# Mutations in a minibinder against a reaction center cytochrome c subunit

The target's only tryptophan lies in a helix at the binding site, among nonpolar, polar and basic side chains. The target is the photosynthetic reaction center cytochrome c subunit from Bacteroidota, and the binder is a 91-residue, three-helix miniprotein. All structures and binding outcomes described here were predicted, and none was measured.

Target sequence: MRNLKFLTPVLFLLVLFTSLSSMQSPTAKGEVQKDSLAADRAMHIARVKDVITGKENMPADSVFSNIKIFKGVPAGRILAIMDIGYSQSLGVSCGHCHDTNDFASEIKPEKQITREMWAFAAKTRSMLKDIKGLKSETPMVNCTTCHRGQVKPALSLN

Starting binder: SKEEVIAKLEELQAQLEKIIEKFKALGTPASEKYAKDAEQLLKEFLNALEAAKKATDAPEEIERGQNVYDAIDMMFSYPQQRLQQLQAQQQ

The predicted pose of the binder on its target:
Amino acid sequence: MRNLKFLTPVLFLLVLFTSLSSMQSPTAKGEVQKDSLAADRAMHIARVKDVITGKENMPADSVFSNIKIFKGVPAGRILAIMDIGYSQSLGVSCGHCHDTNDFASEIKPEKQITREMWAFAAKTRSMLKDIKGLKSETPMVNCTTCHRGQVKPALSLN
Amino acid sequence: SKEEVIAKLEELQAQLEKIIEKFKALGTPASEKYAKDAEQLLKEFLNALEAAKKATDAPEEIERGQNVYDAIDMMFSYPQQRLQQLQAQQQ
């Protein structure tokens, strides 16, 4: 028997492995490109905005797939929520929470976490409105109150 | 609960209109830009309010109205925060 039968499966796996590695590891370039966060955000927002042109006032669940907590919300408002409410408030790219090749995917656990954080924030805003003795006429809380442009809120004054 | 959603939305409408007036009163180019962004949010809000008035009491339609309220209420906080920051800069 020839060794070719055993070498063929191994060579095929190595080719697939090296192809995946080549696609994913150009020499640590990700660490050099951190200052491109804003450009990456703008590119993704612009792409989605172009796709939904003329549909901005339609319900998000009739425009986007896999909408869970924003059913009925205008599709154009989803972009502002993702841009200002999540991405800028937490200081993350779209890829922190999404597979940017498939925004509807649930493969990243951060998507479900952000849904739960949204519910937490909404409940917190409701509870704040019930505090009657505050001097502020419009007390407020949103994602920036705790996150301040970072995923992990500060735990100290300094 | 349809009536509760509509009442909440009407209260938010009044608050948003006041924020827009305050931005315009500051009279800077930055505050005019924020007023314009808030006017777009108000336009989206008015469309959502009309949809809520036409909704039935079906649980799904109540949920959709609540989702719209939560989204607008949360997003309203950002222009409100910006206004507070600008006012603090002027004392």

Helix 3 of the binder made most of the starting contacts, while helix 2 met target R77. Each trial mutated the working design, the best so far, and was compared with it.

Trial 1. Following Q13K in helix 1, the complex was predicted to be about equally stable. Neither side chain made steady contact with the target, so the added charge had no partner there. The mutation was not kept.

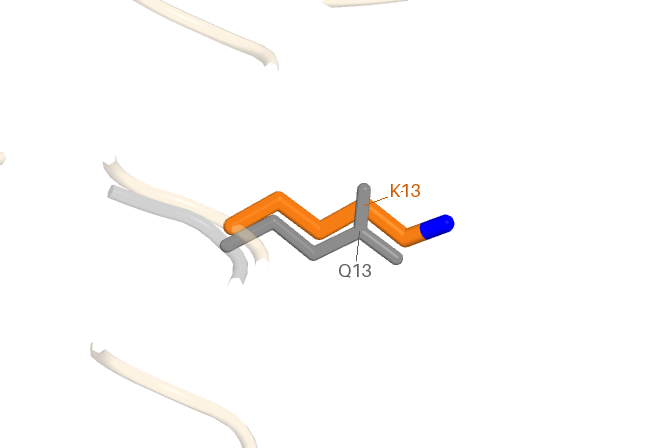
Q13K, with no target residue near enough to draw; close-ups show old side chains in gray, new ones in orange and target residues in blue. In every panel, a dashed line is a polar contact in that particular model; some don't hold up in repeat predictions, and the text doesn't count them.

Trial 2. The L41Y and D73T variant may well bind about as tightly as the working design, according to the prediction. In helix 2, tyrosine packed against target R77 as leucine had. In helix 3, threonine merely rested against target R125, giving up aspartate's salt bridges to R125 and K129. Those bridges may be dispensable, although the tyrosine could have masked a cost. Neither mutation was retained.

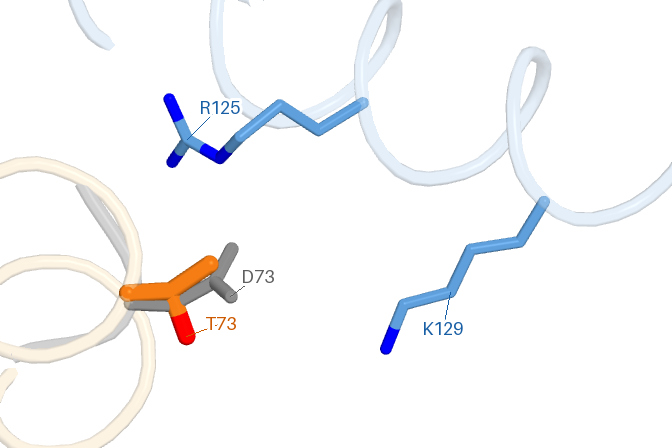
D73T with target R125 and K129.

Trial 3. Modelling L41Y with R64Q suggested essentially unchanged binding. Y41 again lay against target R77. Glutamine in helix 3 preserved the packing with target K71 and G72 but lacked the charge for arginine's salt bridge to D61. The pair was set aside.

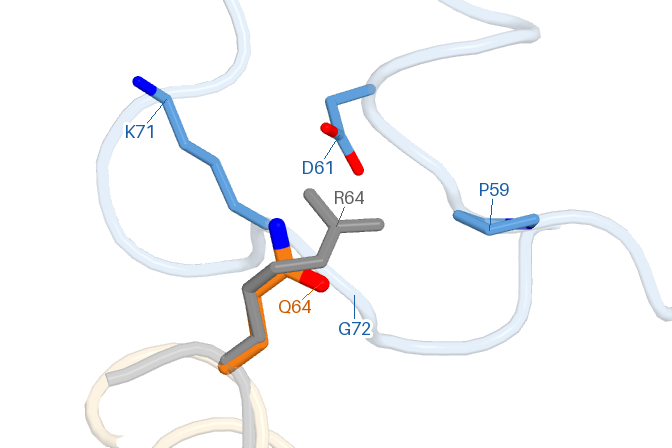
R64Q with target P59, D61, K71 and G72.

Trial 4. Y78S, in helix 3, destabilized the predicted complex. Tyrosine had packed against target I84, G85 and N142 and hydrogen-bonded to S89, whereas serine made no steady contact. Serine also carries a hydroxyl, but probably lacked the reach and ring surface to serve this patch. Y78 stayed.

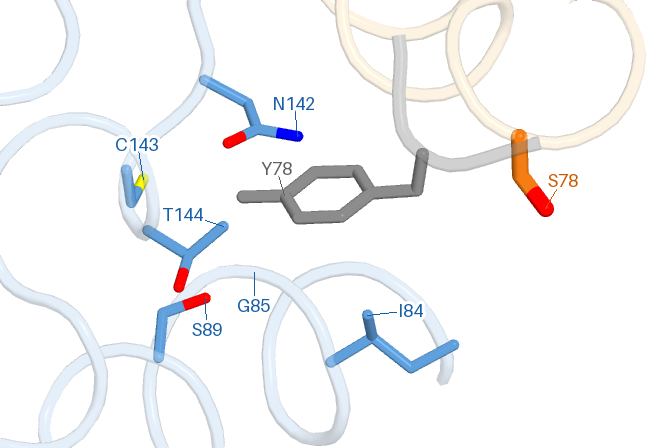
Y78S with target I84, G85, S89, N142, C143 and T144.

Trial 5. Following S1N at the amino terminus and L9F in helix 1, the modelled complex was more stable. Neither position engaged the target before or after, and binder R64 lost its packing with target K71, so the contacts did not explain the gain. Both mutations entered the working design, their separate contributions unknown.

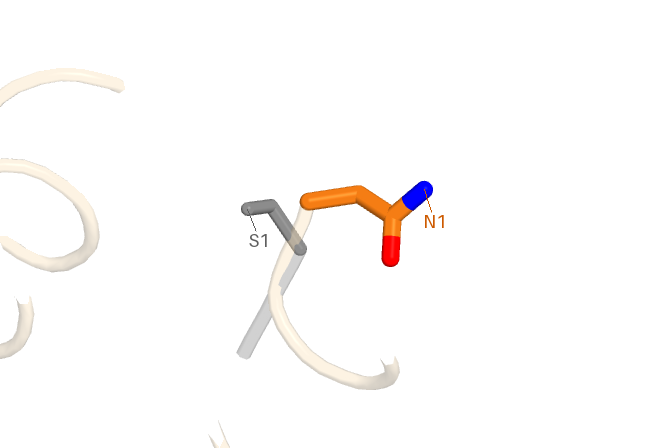
S1N, with no target residue close enough to show.

Trial 6. Taken alone, P79G was expected to tighten binding. Neither residue had a steady target contact, but the neighboring binder Y78 gained a hydrogen bond to the backbone of target G85. Binder R64 regained target K71, and the backbone hydrogen bond to target R125 passed from binder D73 to D70. Proline interrupts helical hydrogen bonding, so its removal may have let helix 3 settle better against the site. G79 was carried forward.

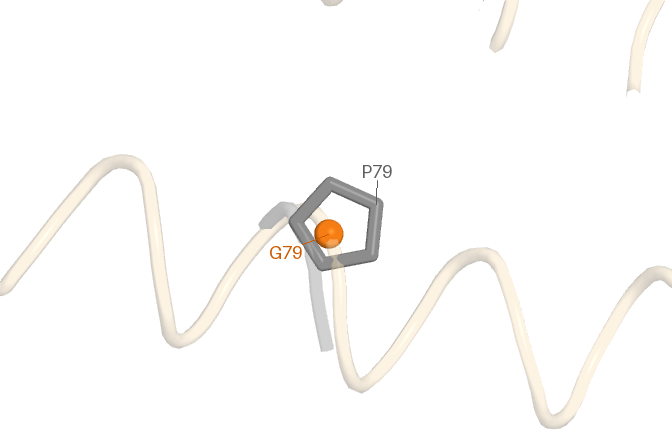
P79G, with no target residue within drawing range.

Trial 7. Modelling R82D in helix 3 suggested little change in binding. Arginine had only grazed target I84, and aspartate made no lasting contact, so the charge reversal probably fell too far toward the interface edge to matter. R82 remained.

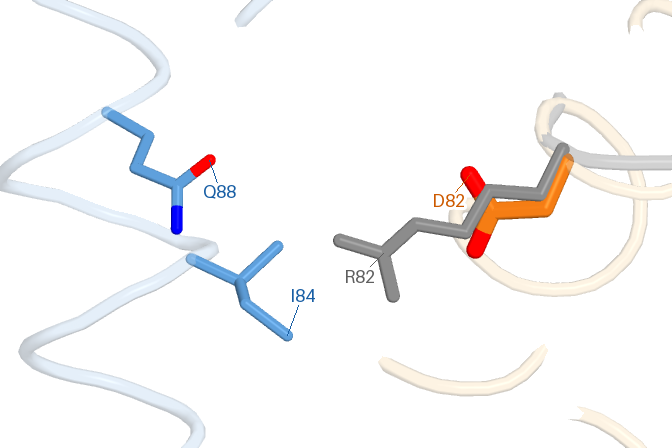
R82D with target I84 and Q88.

Trial 8. E44N and Y78Q together destabilized the computed complex. In helix 2, asparagine replaced glutamate's salt bridge to target R77 with hydrogen bonds to N57 and R77. Q78 retained only the packing with target I84, losing tyrosine's hydrogen bonds to S89 and the backbones of G85 and C143. Trial 4 made the missing ring a plausible cause, but the two effects were not separated. Both mutations were dropped.

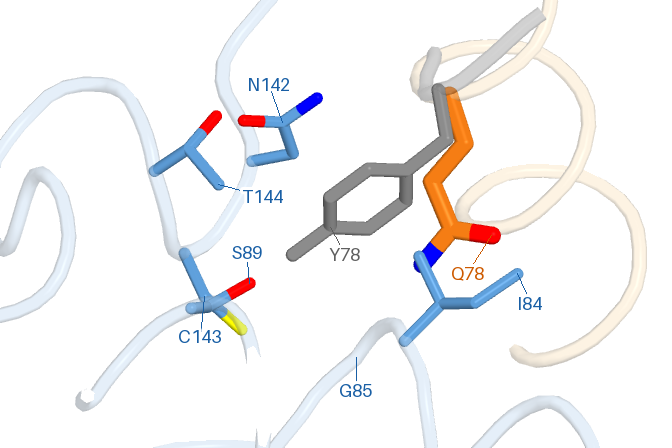
Y78Q with target I84, G85, S89, N142, C143 and T144.

Trial 9. Following E44K and Y78K, the complex was predicted to be far less stable. K44 put a positive charge beside target R77, where glutamate had formed a salt bridge. K78 touched target I84 and hydrogen-bonded to S89 and T144, but lacked tyrosine's broader packing, and the binder shifted on the target. Repulsion and the lost ring may both have contributed. Neither lysine was kept.

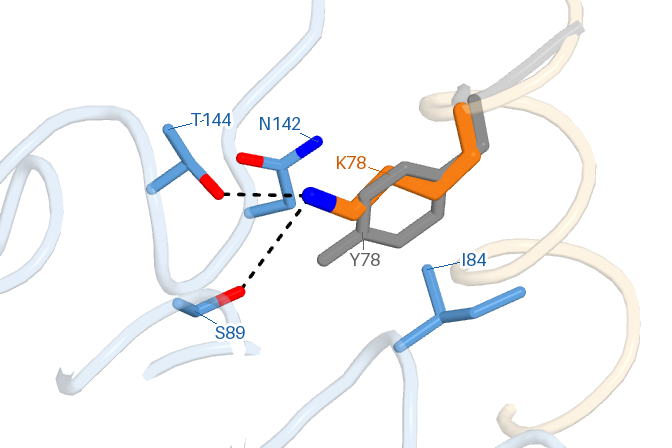
Y78K with target I84, S89, N142 and T144, the old binder overlaid on the new pose.

Trial 10. The variant with A71N and R82P, both in helix 3, was expected to bind far less tightly. Alanine had touched only target V73, while the larger, polar asparagine also pressed against R77 and the nonpolar I81. P82 made no steady contact. Because position 82 had tolerated aspartate, crowding at 71 or helix distortion by proline seemed likelier causes than the loss of arginine. The pair was discarded.

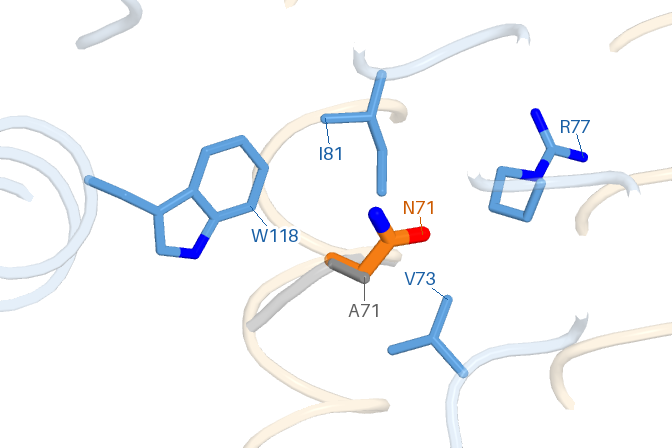
A71N with target V73, R77, I81 and W118.

Trial 11. Modelling F45N in helix 2 suggested better binding. Neither residue contacted the target steadily, and the interface contacts offered no explanation. An indirect effect on helix packing was possible. N45 joined the working design.

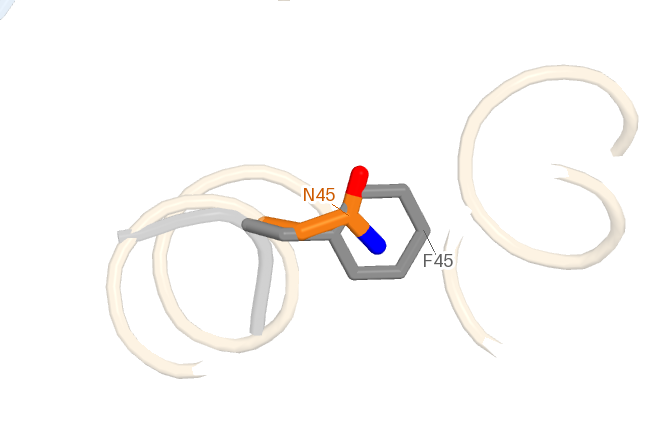
F45N, with no target residue near enough to display.

Trial 12. L41F destabilized the predicted complex. Phenylalanine still packed against target R77, but binder E44 lost contact with target P74 and binder Q80 lost its hydrogen bond to target T138, while other contacts formed. Tyrosine had been tolerated here in earlier paired mutations, so ring size alone was not a clear explanation. L41 was retained.

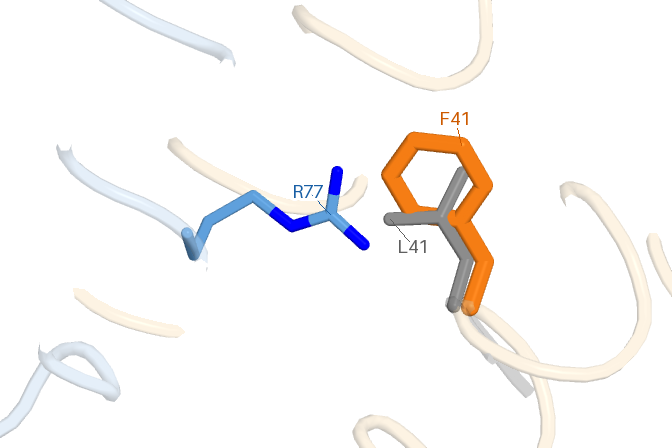
L41F with target R77.

Trial 13. Following V68K in helix 3, the modelled complex was about as stable as before. Lysine packed against target G72 and V73 as valine had, presumably using the nonpolar stretch of its side chain. The mutation was not adopted.

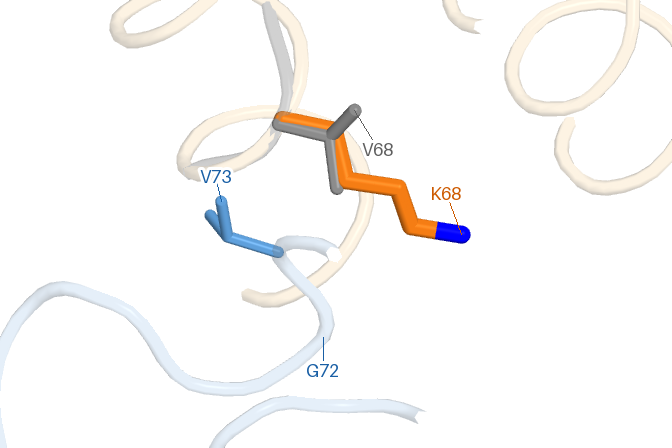
V68K with target G72 and V73.

Trial 14. Taken alone, M75W in helix 3 was predicted to weaken binding. Tryptophan kept methionine's contacts with target A80, I81 and I84 and also reached R77. However, binder L41 lost target R77, and binder Y78 lost its hydrogen bond to the backbone of target C143. The rigid indole may have been too bulky for a patch that suited flexible methionine. M75 stayed.

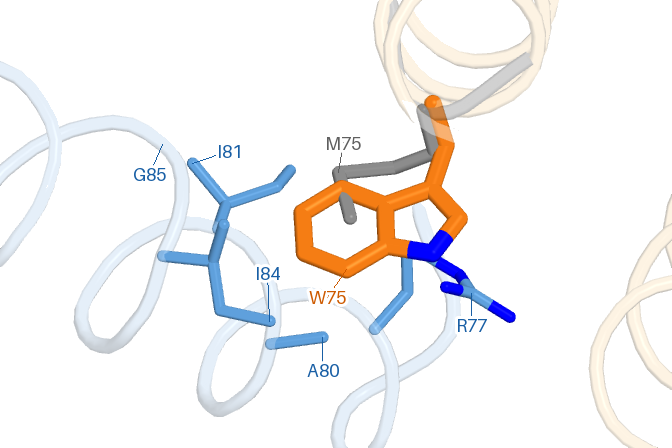
M75W with target R77, A80, I81, I84 and G85.

Trial 15. Modelling D70S in helix 3 suggested roughly unchanged binding. Serine hydrogen-bonded to target W118, while the backbone hydrogen bond to target R125 returned from position 70 to binder D73. This exchange of polar contacts apparently brought no net benefit, and D70 was kept.

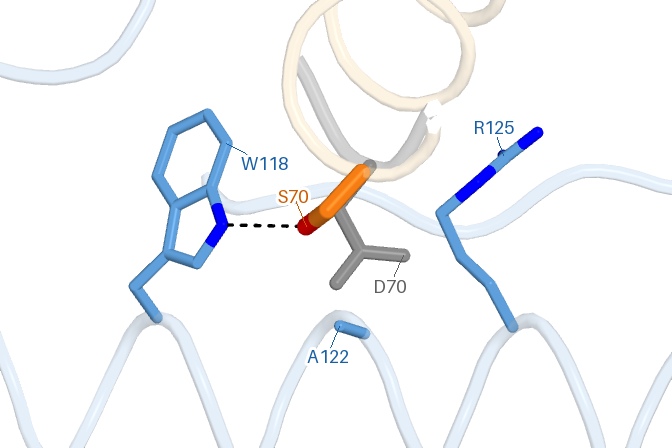
D70S with target W118, A122 and R125.

The best design overall came from trial 11 and carried S1N, L9F, F45N and P79G. It was predicted to bind far better than the starting binder, with a confidently modelled interface.

Final binder: NKEEVIAKFEELQAQLEKIIEKFKALGTPASEKYAKDAEQLLKENLNALEAAKKATDAPEEIERGQNVYDAIDMMFSYGQQRLQQLQAQQQ

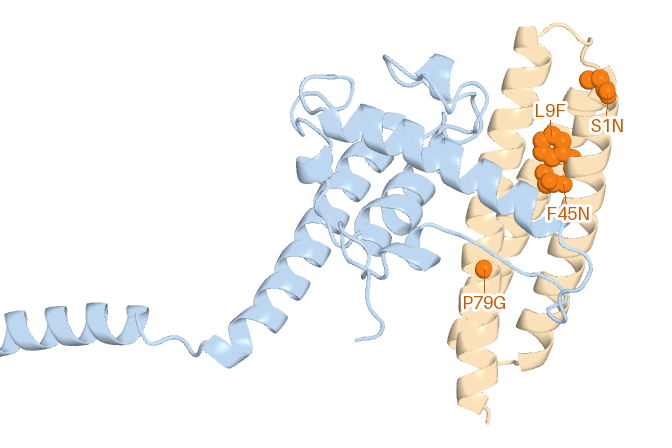
The final complex, with the target in pale blue, the binder in pale orange and the side chains that differ from the start as orange spheres.

The predictions favored an interface carried by helix 3. Binder position 78 was best served by tyrosine, combining ring packing on target I84, G85 and N142 with hydrogen bonding to S89. Position 75 favored flexible methionine against target A80, I81 and I84. Binder M74 covered target W118, and the polar S77, Q80 and Q81 hydrogen-bonded to target N142, T138 and T144, although these four positions were never varied.

Beside target R77, the models supported leucine at binder position 41 and, from paired mutations only, an acid at 44. Similarly indirect evidence favored a small residue at 71. Binder positions 64, 68, 70 and 73 appeared more permissive. The predictions argued against replacing Y78 with serine, glutamine or lysine, against tryptophan at 75 or phenylalanine at 41, and probably against positive charge facing target R77 and proline within helix 3. Every retained mutation lay at a position without steady target contact, so the predictions favored preserving the central contacts while adjusting the scaffold behind them.